A proline at the tip of a strand lies amid the site studied here, flanked by loops and helices. It belongs to the target, a response regulator receiver protein from Isosphaeraceae, and faces a two-helix minibinder. Every structure and every shift in binding below is computed, with none measured.

Target: MIATCSHTLLITADDPDARELLREILEPIGFRTWLAESGEQAIDIIRSTDIHLCLMEFHLPRLSGLEAARISRDIKADLPTILLTGEPDATLLRRALEARIYCVLPTPPTRDLVVYHVHRALRKVPPPRWNPSALPPPTDPPVPGSVTIPNGWRQP

Starting binder: MKTEEEKLREILKFLKSYLKMMRSIAKELIKEIKKAIEKGNDSFTLKTIKSYLDLMEYYFQEFKDFVEYLMK

Computed backbone of the complex, before any changes:
């Protein structure tokens, strides 16, 4: 707790109520916060300020939060990002892990959920067992006939 | 700070979100299995199916870890 009071967090959300909610959770426990209303703004701040963790909504104007997070990691490779969304789906969840998003939270997040994941991300607690490099590319399948069908699917 | 009721309400909220995630992953998994059956499939498609199962396991483990955190 005290060791984290010098950390600076970037909160990116289009909705000012969302930005304020997260700031009100995080500043009282000792974090400094920067606010951005777009992915472009977030990227500019990351270039000019020593940001230790990003909280970023997926739905942002022009650039999605996932796209902004990818650009941000090109700027600062070890910058953890927590993505927030009200509509998680398999495509988003998979792409977030491939992009090394630390975790994906539902909106609106609870205080405990935010604090829990922020502290884990800053302490570099490894995420659950999952290796993004183990995911095959979502491309055309190779030559047919080399794959067996799982028995469970063939039985109703 | 939280009462037992407040913890249970938070677990319920996260469970609902978790189930939405699982439903979405399961839909994609079903689609991939159907493609595998239609095309007379290969080891690449089985790896893709495994990757969706790994994704489900990942988010189940996150759910479990957070619930254990709340119960302390």
């Amino acid at each position: 707790m005290i060791a984290t009071c010098s950390h600076t967090l970037l909160i990116t959300a289009d909705d000012p109520d969302a930005r304020e909610l997260l700031r009100e959770i995080l500043e009282p426990i000792g974090f400094r916060t920067w606010l951005a209303e777009s992915g472009e703004q977030a990227i500019d701040i990351i270039r000019s300020t020593d940001i230790h963790l990003c909280l970023m909504e997926f739905h942002l104007p022009r650039l999605s939060g996932l796209e902004a997070a990818r650009i941000s990691r090109d700027i600062k490779a070890d910058l953890p990002t927590i993505l927030l969304t009200g509509e998680p789906d398999a495509t988003l969840l998979r792409r977030a892990l491939e992009a090394r998003i630390y975790c994906v939270l539902p909106t609106p997040p609870t205080r405990d959920l935010v604090v829990y994941h922020v502290h884990r991300a800053l302490r570099k607690v490894p995420p659950p067992r999952w290796n993004p490099s183990a995911l095959p590319p979502p491309t055309d399948p190779p030559v047919p006939g080399s794959v067996t069908i799982p028995n469970g699917w063939r039985q109703p | 700070m939280k009462t037992e009721e407040e913890k249970l309400r938070e677990i319920l909220k996260f469970l609902k979100s978790y189930l939405k995630m699982m439903r979405s992953i399961a839909k994609e998994l079903i689609k991939e299995i159907k493609k595998a059956i239609e095309k007379g499939n290969d080891s690449f498609t089985l790896k893709t199916i495994k990757s969706y199962l790994d994704l489900m396991e990942y988010y189940f483990q996150e759910f479990k870890d957070f619930v254990e955190y709340l119960m302390k």

All swaps are in the binder, which has 72 residues, so higher numbers always mean the target. Each variant is compared with the parent sequence, the best design so far.

Problem: Assume p.Met1Gln and p.Asp65Glu are introduced. Is binding predicted to drop?

Solution: No, it is predicted to stay level, and the parent sequence stands. Position 1 makes no steady contact either way. On helix 2, Asp65 only grazes the target's Tyr116, while the longer Glu65 forms a salt bridge with Arg120, to no evident benefit.

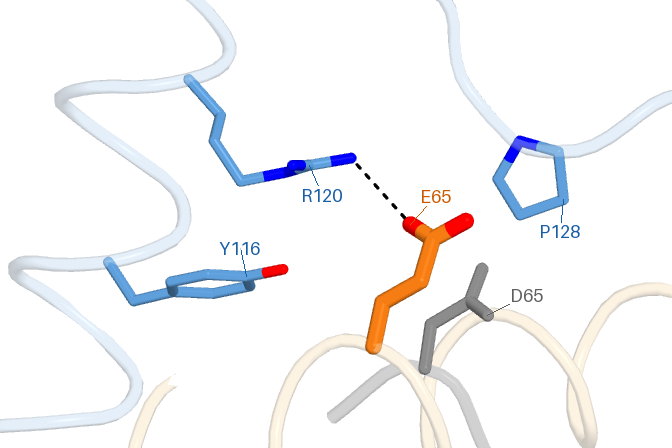
The p.Asp65Glu swap near Tyr116 and Arg120, with the old side chain gray, the new one orange and target residues blue. Only one of the repeated predictions is pictured each time, with dashes for its possible hydrogen bonds; a bond that most other predictions lack is treated as absent in the text.

Problem: Predict the effect of p.Ser17Val and p.Asn41Asp on complex formation.

Solution: It is predicted to be essentially unaffected, so neither swap is kept. On helix 1, valine rests on the target's Pro106 just as serine does, reaching nothing new. Loop position 41 stays out of the interface.

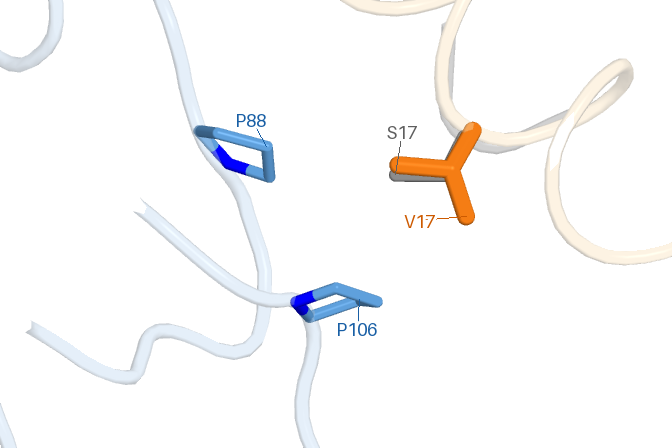
The p.Ser17Val swap beside Pro88 and Pro106.

Problem: Do p.Lys13Tyr and p.Ser17Leu sacrifice binding strength?

Solution: No, predicted strength improves greatly, and both enter the parent sequence. Lys13 hardly reaches the target's Thr110, whereas Tyr13 lies against Pro106, Pro108, Thr110 and Leu113 and hydrogen-bonds to the Pro108 backbone. Leu17 extends beyond Pro106 to Gly86, Pro88 and Leu105. Covering this proline-rich, nonpolar surface probably explains the gain, though the credit cannot be divided.

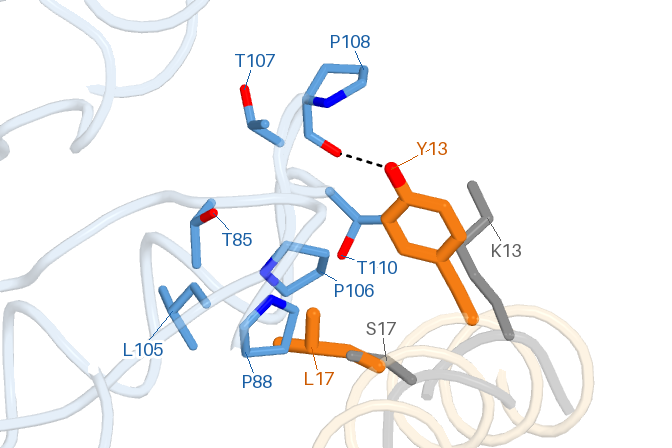
The p.Lys13Tyr and p.Ser17Leu swaps among Pro88, Leu105, Pro106, Pro108 and Thr110.

Problem: Suppose p.Phe14Tyr and p.Glu62Lys are introduced. What happens to binding?

Solution: It is predicted to improve, and both are carried forward. Tyr14 keeps phenylalanine's contacts with the target's Leu105 and Leu113, leaves Pro106 and hydrogen-bonds to His117. On helix 2, position 62 trades a salt bridge with Arg120 for a hydrogen bond to Tyr102 and packing against Tyr102 and Cys103. Together these seem to outweigh the lost contacts.

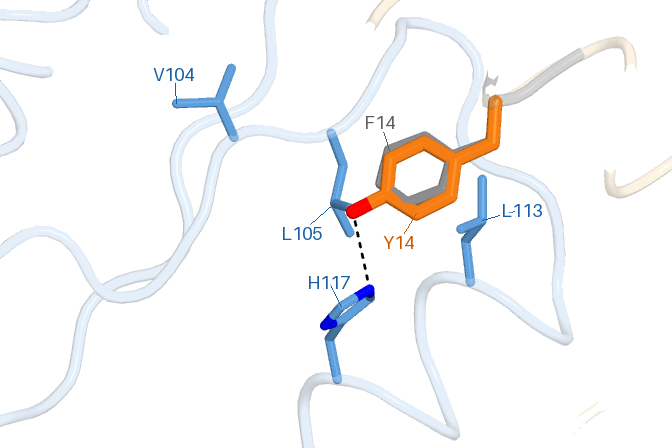
The p.Phe14Tyr swap near Leu105, Leu113 and His117.

Problem: Assume p.Glu10Gln and p.Tyr69Ile are made. Is binding predicted to drop?

Solution: Yes, it is predicted to drop sharply, and both are discarded. Gln10 removes a like-charge pairing with the target's Asp112 and hydrogen-bonds to it, but loses Thr110. Ile69 still meets Tyr116, without an aromatic ring. The binder's Tyr13, Tyr14 and Leu17 each lose a contact, suggesting that helix 1 sits less snugly. Either swap could be responsible.

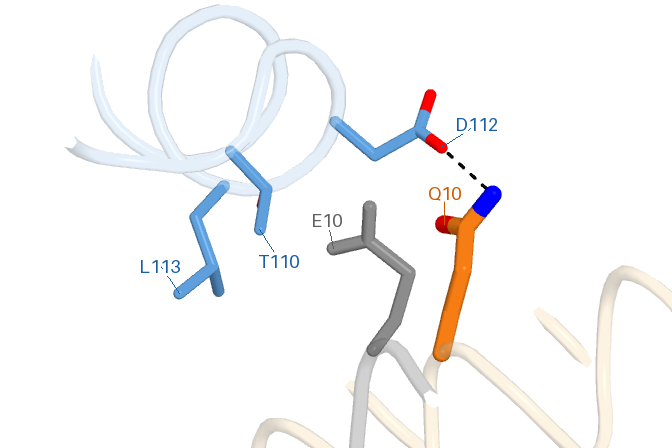
The p.Glu10Gln swap beside Thr110 and Asp112.

Problem: Predict how p.Glu10Gln with p.Leu17Lys affects complex formation.

Solution: It is predicted to be strongly disfavoured, and the parent sequence stays. No reliable bound arrangement emerges, so new contacts are unknown. Lysine would put a charge where leucine covers the target's Pro88, Leu105 and Pro106, which is plausibly costly, but Gln10 may contribute too.

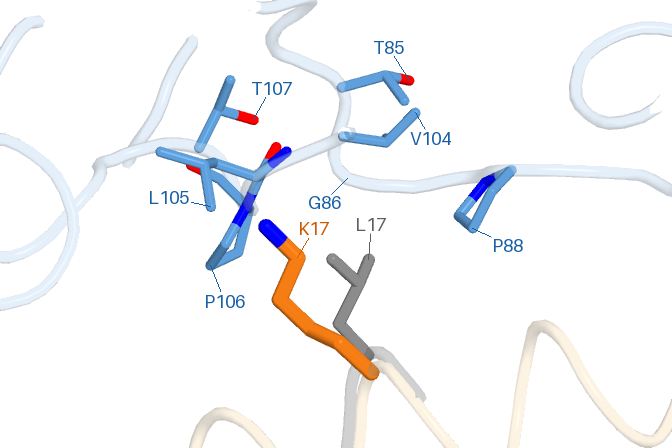
The p.Leu17Lys swap overlaid on the parent complex, near Pro88, Leu105 and Pro106.

Problem: Does p.Lys62Glu sacrifice binding strength?

Solution: Yes, predicted strength falls, so lysine remains. Glu62 leaves the target's Tyr102 and Cys103 for Pro128. The binder's Tyr58 also loses Tyr102, and Tyr14 loses its bond to His117. This lone reversal supports a role for Lys62, probably because its long chain packs while its amine donates hydrogen bonds.

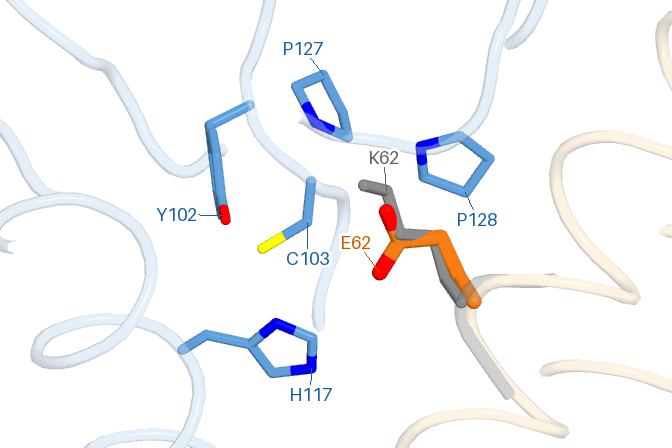
The p.Lys62Glu swap with Tyr102, Cys103 and Pro128.

Problem: Suppose helix 1 receives p.Ser24Phe and p.Glu28Val. What happens to binding?

Solution: It is expected to weaken greatly, and neither is kept. In the parent sequence both residues touch the target's Ala90, with Ser24 also meeting Asp89 and bonding to the Ala90 backbone. The variant cannot be placed with any certainty. Phenylalanine may be too bulky for so close an approach, though valine's part is unresolved.

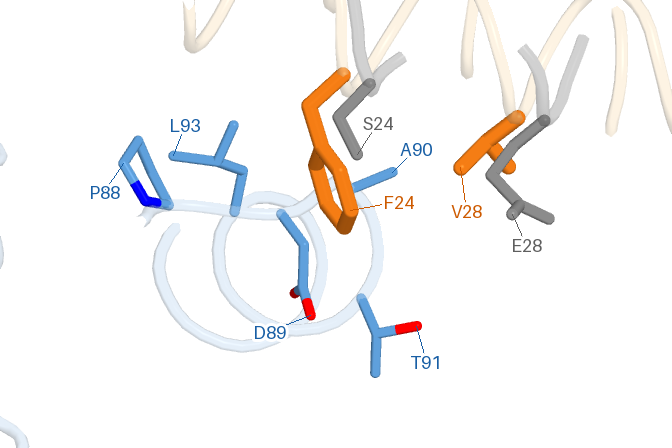
The p.Ser24Phe and p.Glu28Val swaps overlaid on the parent complex, by Asp89 and Ala90.

Problem: Assume p.Ser24Ala and p.Leu55Asn are introduced. Is binding predicted to drop?

Solution: Yes, a drop is predicted, and the parent sequence holds. Ala24 still touches the target's Asp89 and Ala90 but has no hydroxyl for the backbone bond. On helix 2, Leu55 spans Leu93, Arg94 and Leu97, whereas polar Asn55 retains only Leu97. Either loss could matter.

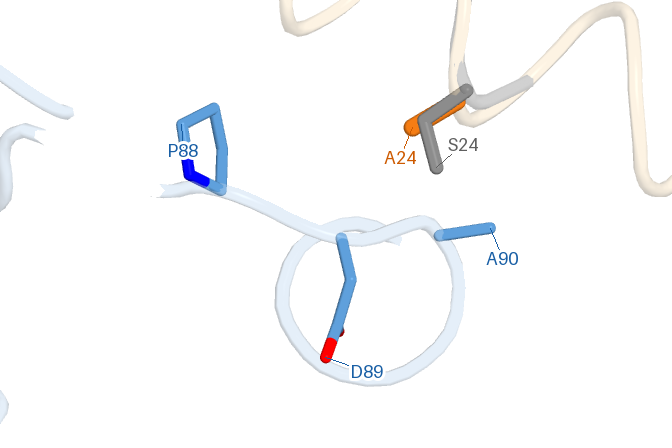
The p.Ser24Ala swap beside Asp89 and Ala90.

Problem: Predict the effect of p.Met1Glu on complex formation.

Solution: It is predicted to be heavily disfavoured, so Met1 stays. Neither residue steadily touches the target. Elsewhere the binder's Lys20 loses a salt bridge with Glu87, and Leu17 and Tyr58 each lose a contact, but the contacts do not explain why this swap costs so much.

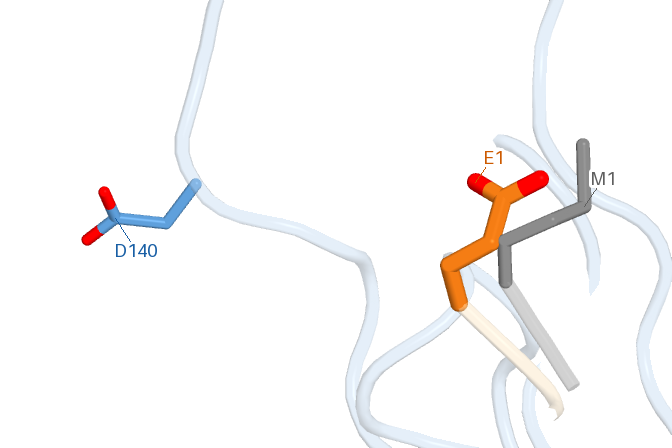
The p.Met1Glu swap with the target's Asp140.

Problem: Does p.Leu17His sacrifice binding strength?

Solution: Yes, predicted strength falls steeply, and the swap is dropped. The binder docks differently, with His17 off the patch that leucine covers and merely brushing the target's Arg47. A polar ring appears ill-suited to that nonpolar surface.

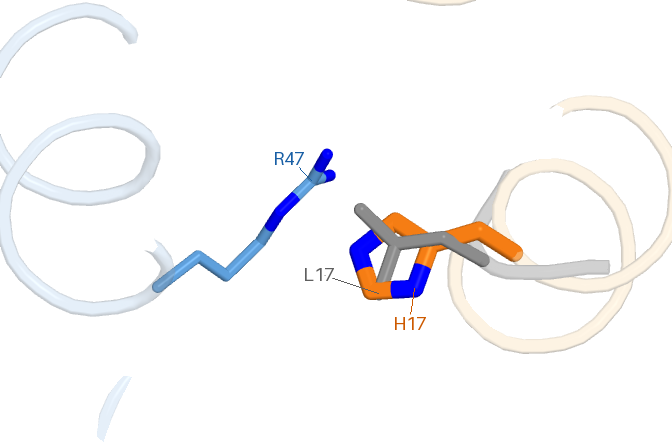
The p.Leu17His swap with the target's Arg47, the old binder overlaid on the new pose.

Problem: Suppose p.Leu17Phe is introduced. What happens to binding?

Solution: It is predicted to improve, and Phe17 joins the parent sequence. The ring keeps the target's Pro88, Leu105 and Pro106, gives up Gly86 and reaches Thr85 and Val104. A broader hydrophobic side chain seems to fill this spot more completely.

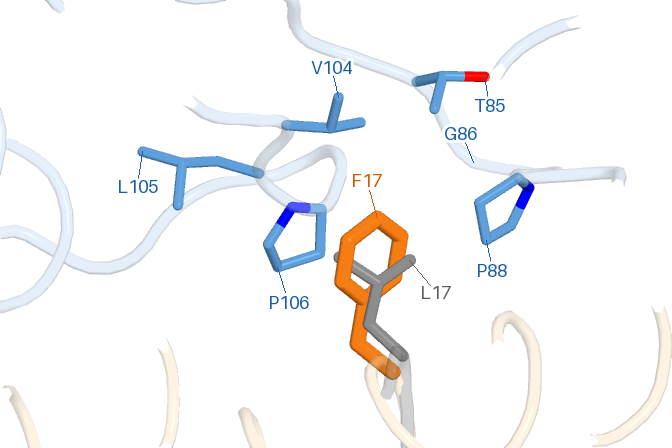
The p.Leu17Phe swap among Thr85, Pro88, Val104, Leu105 and Pro106.

Problem: Assume p.Glu10Val and p.Glu28Ser are made. Is binding predicted to drop?

Solution: No, it is predicted to hold level, leaving the parent sequence unchanged. Val10 touches the target's Asp112 without the like charge but loses the bond to Thr110, while Ser28 nearly lets go of Ala90. Neither glutamate looks essential, so the lost Thr110 bond alone is unlikely to explain the Gln10 variants.

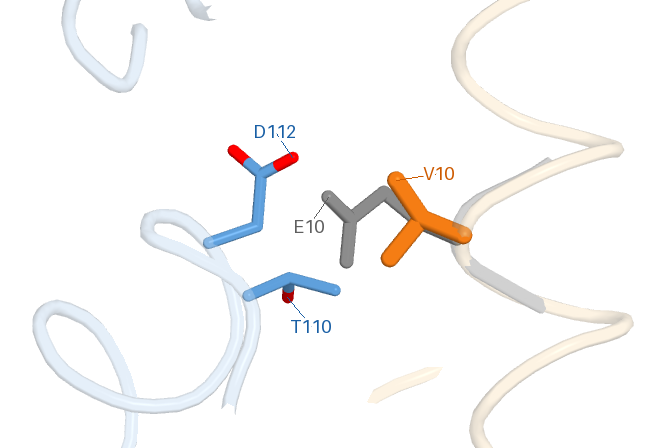
The p.Glu10Val swap beside Thr110 and Asp112.

Problem: Predict how p.Phe17Trp and p.Met21Glu affect complex formation.

Solution: It is predicted to be strongly disfavoured, and both are set aside. No dependable model of the complex results. Tryptophan may overfill phenylalanine's space, and glutamate would bring a charge to where Met21 covers the target's Pro88, Leu93 and Val104. The two effects cannot be separated.

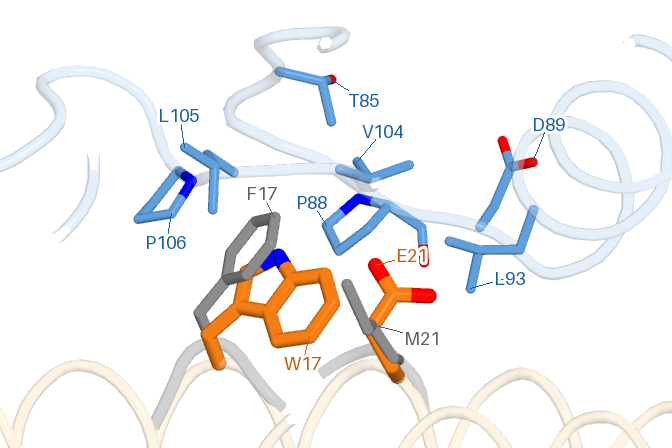
The p.Phe17Trp and p.Met21Glu swaps overlaid on the parent complex, near Pro88, Leu93, Val104 and Pro106.

Problem: Do p.Ile25Glu and p.Tyr58Gln sacrifice binding strength?

Solution: Yes, a large loss is predicted, and neither is kept. Ile25 rests on the target's Ala90 and Leu93; Glu25 keeps Leu93, bonding to its backbone, but leaves Ala90. Gln58 gives up tyrosine's bond to the Tyr102 backbone and scarcely reaches Leu97. The binder's Ser24 loses its hydrogen bond too. Poorer cover of the two leucines is a plausible cause.

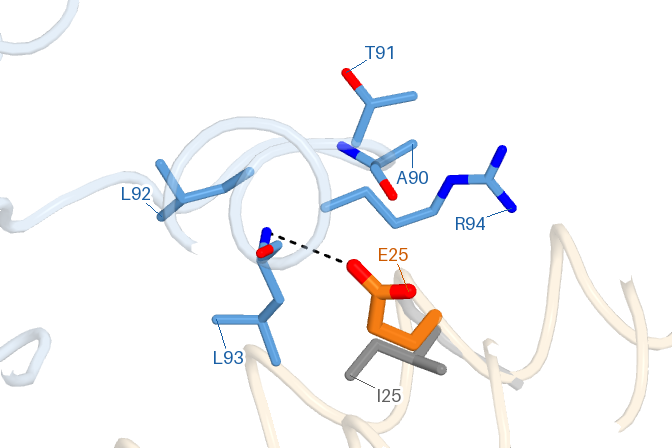
The p.Ile25Glu swap near Ala90 and Leu93.

Problem: Suppose helix 2 receives p.Ser51Asn and p.Tyr58His. What happens to binding?

Solution: Little change is predicted, so the parent sequence stands. Asn51 loses serine's hydrogen bond to the target's Arg94. His58 loses the bond to the Tyr102 backbone but still lies against Leu97, suggesting that this packing matters more than either bond.

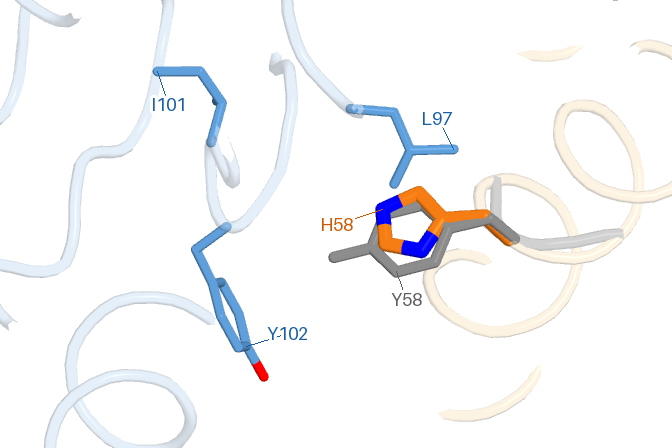
The p.Tyr58His swap near Leu97 and Tyr102.

The best design overall carries p.Lys13Tyr, p.Phe14Tyr, p.Ser17Phe and p.Glu62Lys. It is predicted to bind far better than the starting binder, with a confidently modelled interface.

Final binder: MKTEEEKLREILYYLKFYLKMMRSIAKELIKEIKKAIEKGNDSFTLKTIKSYLDLMEYYFQKFKDFVEYLMK

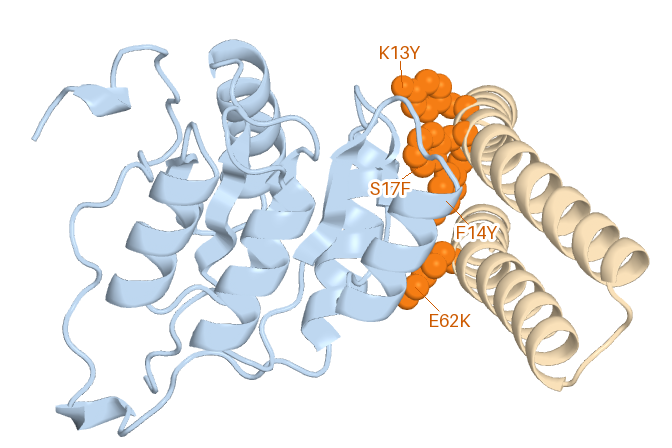
The final complex, with the target pale blue, the binder pale orange and side chains that differ from the start as orange spheres.

For this target, the predictions favour hydrophobic cover of Pro88, Val104, Leu105 and Pro106. Binder position 17 is the clearest case, with phenylalanine ahead of leucine and histidine far behind. Tyrosines at 13 and 14 combine packing with hydrogen bonds, although each arrived with another swap. Lysine is preferred to glutamate at 62, facing the target's Tyr102.

With evidence only from paired swaps, the predictions also favour keeping Met21, Ile25 and Leu55 against the target's Leu93, a small hydroxyl-bearing residue at 24, and a ring at 58 against Leu97. They argue against charge at 17, 21 or 25, bulk at 24 and, unexplained, glutamate at 1. Polar contacts from positions 10, 51 and 65 appear to count for less than a close fit over the nonpolar centre.